# Mutating a nanobody against a PTS IIA component

The target is the lactose/cellobiose-specific IIA component of the PTS system from Bacillota.

Target sequence: MEGMEEISFKIIAAVGEAKSLIMSAIGLANEKRFAEAKEQLAEAKEKFVVAHNAHFEMIQKEASGEQVELGLLLVHAEDQLMTTSLLHDMAGKMVEMYEKMYELHDEKGA

Starting nanobody, numbered sequentially along the chain: QVQLQESGGGLVQPGGSLRLSCAASGGDFDSFYDSWVRQAPGEGREWVSSITYEFGFTFYADSVKGRFTIARDNVKNTLYLLMDSLKSDDTAVYYCAKHDGYSTRRLFAHWGQGTQVTVSS

Every structure and outcome here is a model's prediction, not an experimental finding.

## Y33→R

With the starting nanobody as our template, what does Y33→R in CDR1 do? It comes out behind in the prediction. Tyrosine hydrogen-bonds to target H52 and H55 and rests against I59. The mutant cannot be placed reliably, so we can only suspect that arginine disrupts this fit.

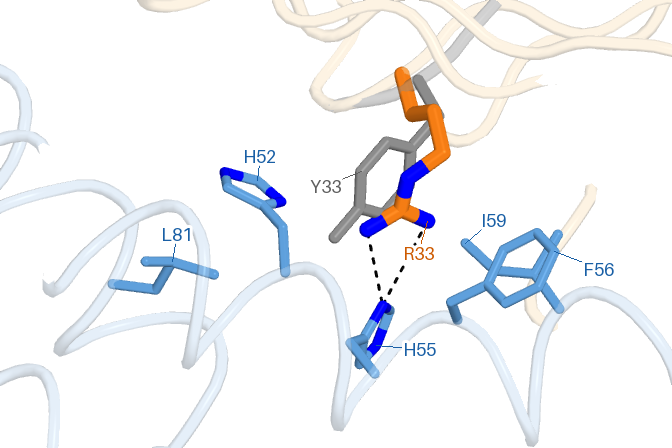
Y33→R near target H52, H55 and I59, with the old side chain gray, the new one orange and target residues blue. Here and below, any dashes link polar atoms that lie close in one sampled model; the text follows the consensus of the predictions, so the two can differ.

## Y102→A

Does trimming CDR3 with Y102→A matter? The design comes out about level, and the template stays. Alanine retains the backbone hydrogen bond to target E78 and touches L70 and L74 instead of D79 and M82, perhaps an even trade, although binder H99 loses its bond to E78.

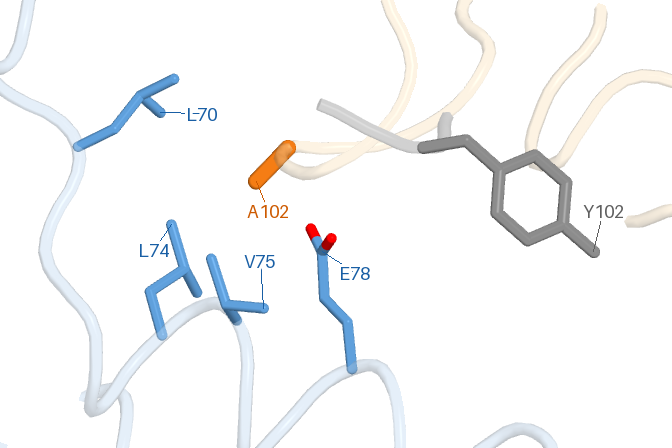
Y102→A near target L70, L74 and E78, with the old binder laid onto the new pose.

## T52→I, F55→K and L107→Y

Suppose we combine T52→I and F55→K in CDR2 with L107→Y in CDR3? The prediction puts this design behind. In the template, T52 meets target H52, F55 meets target K45, F48 and H88, and L107 lies along target M58 and I59. Without a trustworthy pose, no single mutation can be blamed.

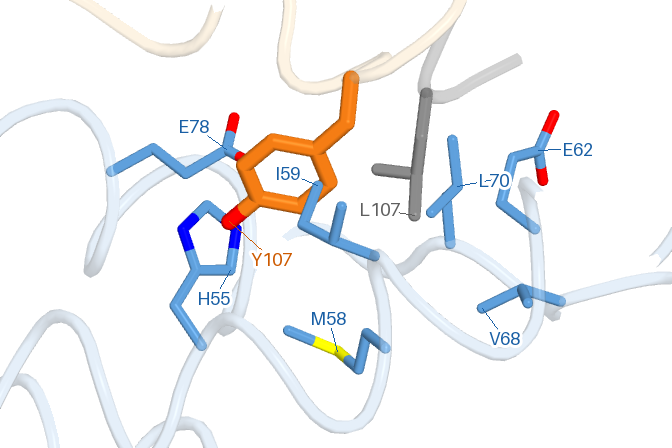
L107→Y near target M58, I59 and E62, laid onto the template's pose.

## F32→Y and F55→M

How about F32→Y in CDR1 with F55→M in CDR2? The pair comes out behind. Y32 keeps target M82 but gives up E78 and L81, while M55 exchanges target K45 for S85. Either change in packing could be responsible.

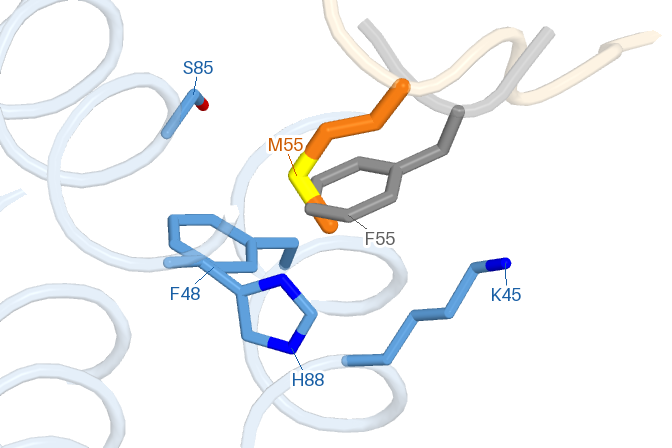
F55→M beside target K45, F48, S85 and H88.

## F32→M, F55→A and Y102→W

What if all three CDRs change, through F32→M, F55→A and Y102→W? This design falls behind, its placement uncertain. It removes the rings that touch target L81 and F48 and enlarges the one beside target D79, but these effects cannot be separated.

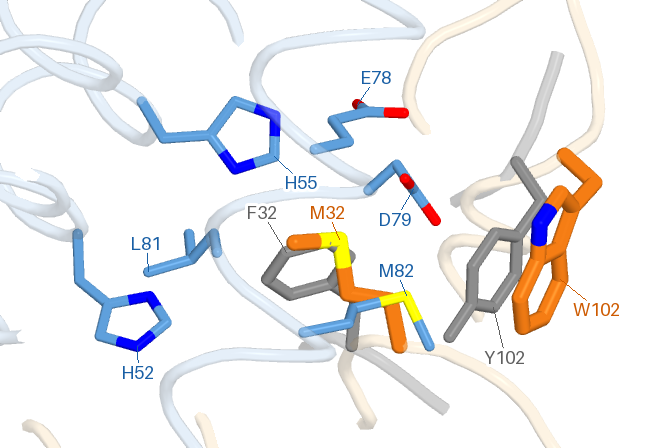
Y102→W and F32→M near target E78, D79, L81 and M82.

## F57→W

How does a larger ring fare in CDR2, with F57→W? It comes out behind. Phenylalanine lies against target K45, F48, V49 and H52, along a helix face. Tryptophan may be too bulky there, though no dependable pose confirms it.

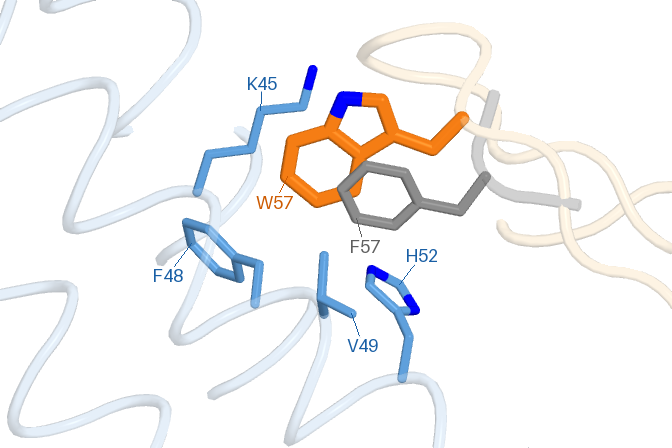
F57→W beside target K45, F48, V49 and H52.

## F59→I and Y102→K

Where do F59→I in CDR2 and Y102→K in CDR3 leave us? Behind the template, with no settled pose. Losing aromatic packing may be the cost, since F59 covers target H52 and F56, while Y102 meets target D79 and M82.

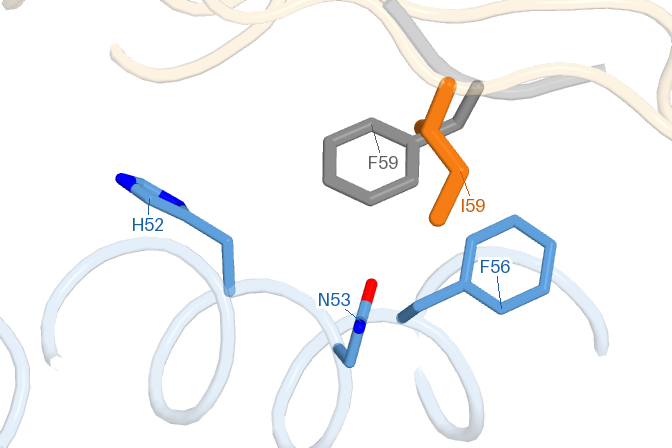
F59→I near target H52, N53 and F56.

## H99→D, R106→S and L107→P

What follows from reworking CDR3 with H99→D, R106→S and L107→P? The design comes out far behind, and its contacts are uncertain. In the template, H99 bonds to target E78, R106 only grazes the target, and L107's backbone bonds to target E62. Proline restricts the backbone and lacks an amide hydrogen, making it a plausible but unproven culprit.

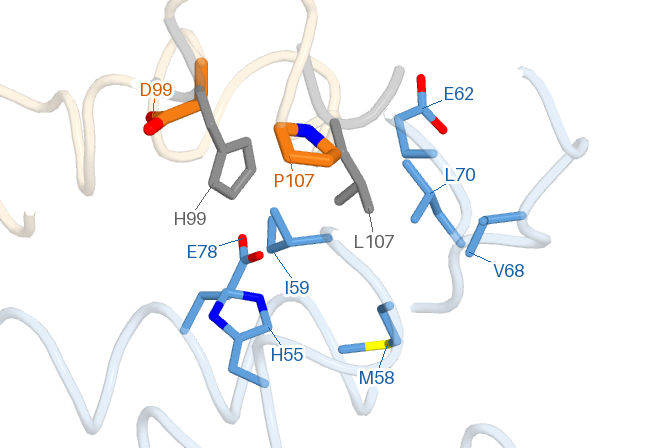
L107→P and H99→D near target I59, E62 and E78, laid onto the template's pose.

## Y33→F

Does removing just a hydroxyl from CDR1, with Y33→F, make a difference? Yes, the design lands behind. It has no reliable pose, but phenylalanine's side chain cannot hydrogen-bond to target H52 and H55, suggesting that a polar group matters here.

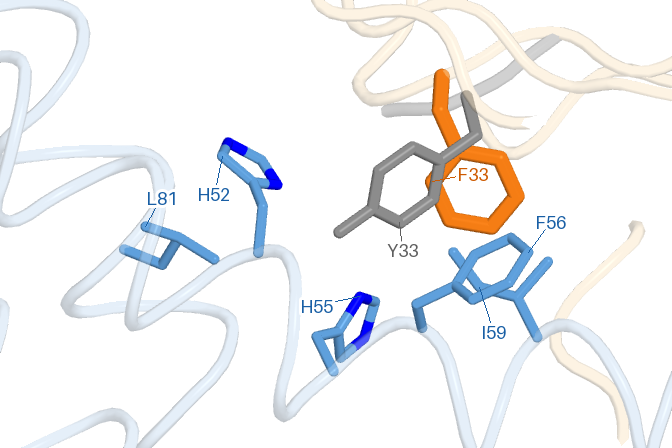
Y33→F near target H52, H55 and I59.

## G101→A

And adding a methyl to CDR3, with G101→A? The prediction is essentially unchanged, so the template keeps glycine. Either residue only brushes target E78, and binder F108 loses contact with target E62 at little apparent cost.

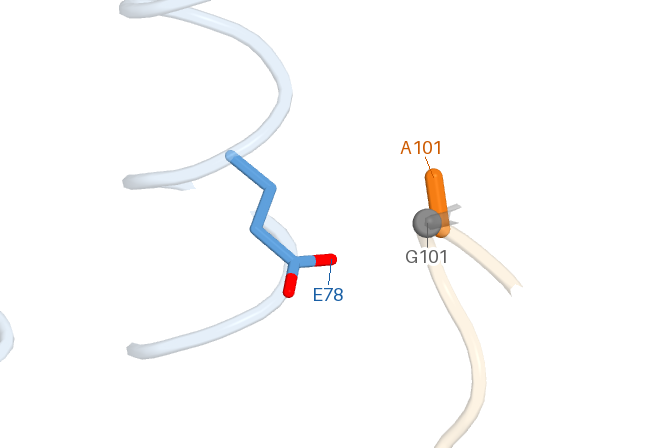
G101→A beside target E78.

## F55→I

What does the branched side chain of F55→I do in CDR2? It puts the design behind. Isoleucine touches only target S85, abandoning K45, F48 and H88, and binder E54 loses its own contact with S85. Greasiness without reach seems insufficient.

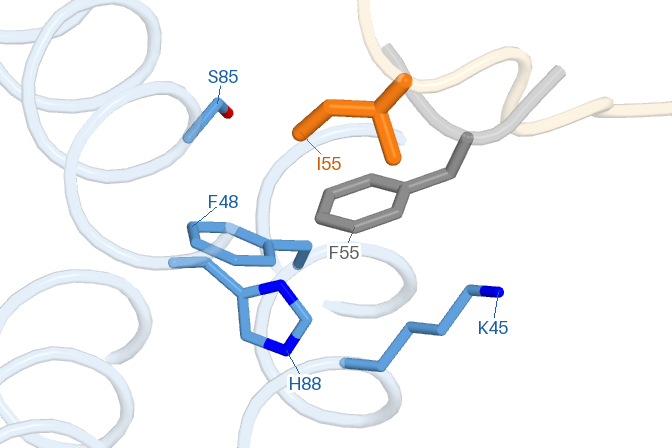
F55→I among target K45, F48, S85 and H88.

## S50→V

How does S50→V, also in CDR2, compare? It comes out behind. Valine rests on target F56, which serine hardly reaches, and binder W47 gains target I59, while binder F108 loses target E62. These contacts do not clearly explain the setback.

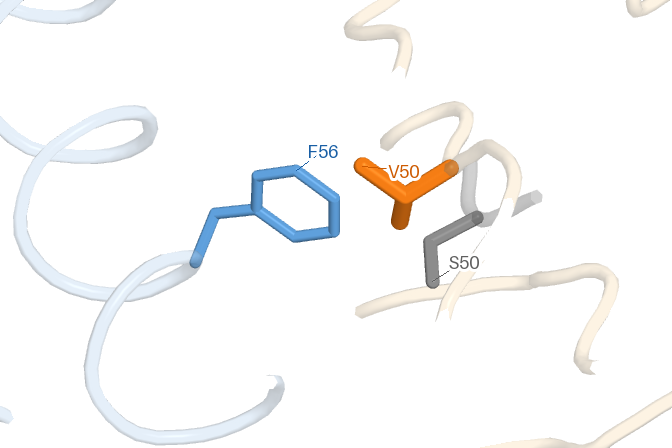
S50→V beside target F56.

## E54→Y, F55→M and L107→F

What happens when E54→Y and F55→M in CDR2 join L107→F in CDR3? The design comes out ahead in the prediction and becomes the template. Y54 reaches beyond target S85 to L86 and D89, M55 holds target K45 and F48, and F107 meets target I59 and E62. Several other contacts lapse. Replacing a negative charge near target D89 with a ring may help, but credit belongs to the set.

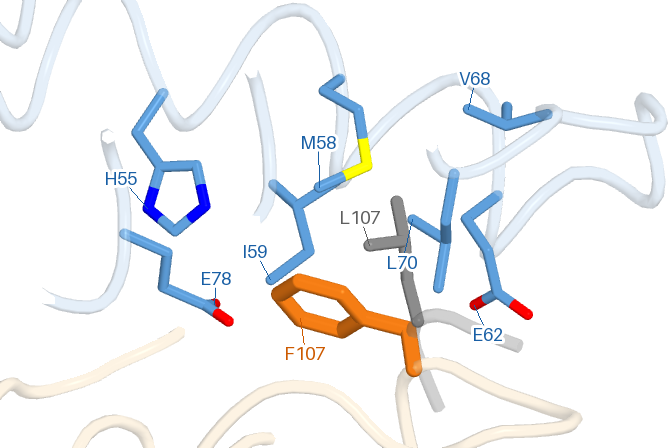
L107→F near target M58, I59, E62 and L70.

## Y33→R and F57→L

On this template, what do Y33→R in CDR1 and F57→L in CDR2 bring? Together they come out ahead, and both carry forward. Arginine gives up target H55 and F56, keeps a hydrogen bond to H52 and forms a salt bridge with E78. Leucine retains target F48, trading V49 and H52 for K45.

Y33→R alone falls behind on the starting nanobody, so its value probably depends on L57, the previously adopted mutations, or both.

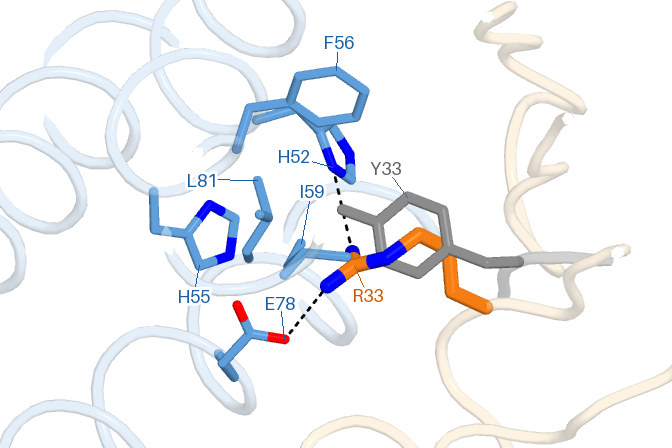
Y33→R near target H52, H55 and E78.

## H99→D

What about H99→D by itself in CDR3? The prediction places it ahead, and it joins the template. Neither residue touches the target steadily here, but binder Y102 gains packing with target L70 and V75 and a hydrogen bond to E78. The benefit looks indirect, perhaps through loop shape. A mutation from a losing combination can thus do well in another setting.

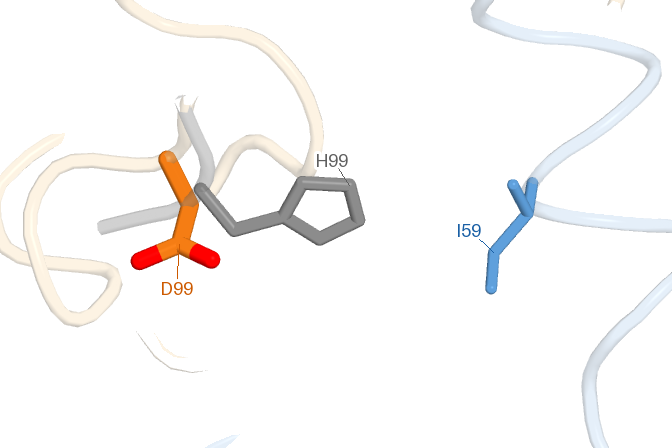
H99→D near target I59.

## F32→Y and R105→L

How do F32→Y in CDR1 and R105→L in CDR3 fare together? They come out behind. Y32 adds hydrogen bonds to target H52 and S85. L105 touches target V75 and M82 but forfeits arginine's salt bridge to target E69 and its hydrogen bonds to the L70 backbone. That loss may outweigh the gain, though neither mutation is tested alone.

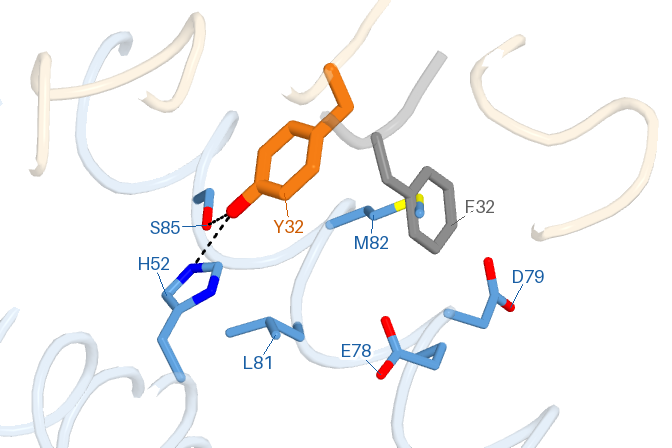
F32→Y near target H52, M82 and S85.

## E54→Y, F55→M, L107→F, Y33→R, F57→L and H99→D together

The best design carries these six mutations and comes out far ahead of the start, with moderate confidence in its predicted interface.

Final sequence: QVQLQESGGGLVQPGGSLRLSCAASGGDFDSFRDSWVRQAPGEGREWVSSITYYMGLTFYADSVKGRFTIARDNVKNTLYLLMDSLKSDDTAVYYCAKDDGYSTRRFFAHWGQGTQVTVSS

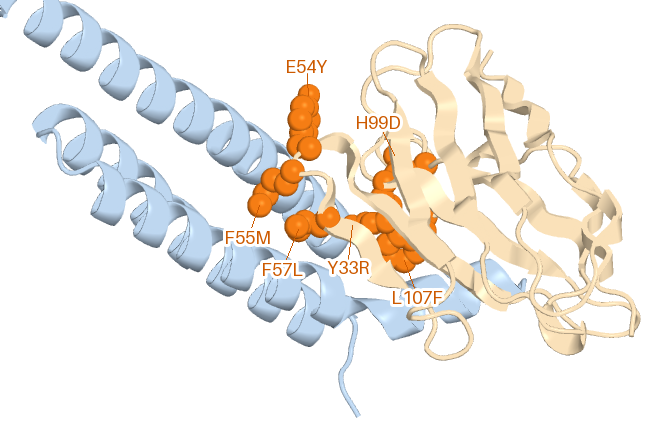
The final complex, with the target pale blue, the binder pale orange and the mutated side chains as orange spheres.

So what does this target want? The predictions favor broad hydrophobic coverage of its helices. Binder F32 and Y54 meet target M82, binder M55 and L57 meet target F48, and binder F59 meets target V49 and H52. In CDR3, F107 and F108 cover target I59 and bond through their backbones to E62, while framework W47 covers target F56.

They also favor well-placed polar groups: binder R33 pairs with target H52 and E78, binder Y102 bonds to E78, and binder R105 holds the target loop at E69 and L70. Binder D99 seems to assist indirectly.

They disfavor, at least on the starting nanobody, phenylalanine at 33, valine at 50, isoleucine at 55 and tryptophan at 57, and they cast suspicion on proline at 107. Even arginine at 33 is favored only alongside other mutations.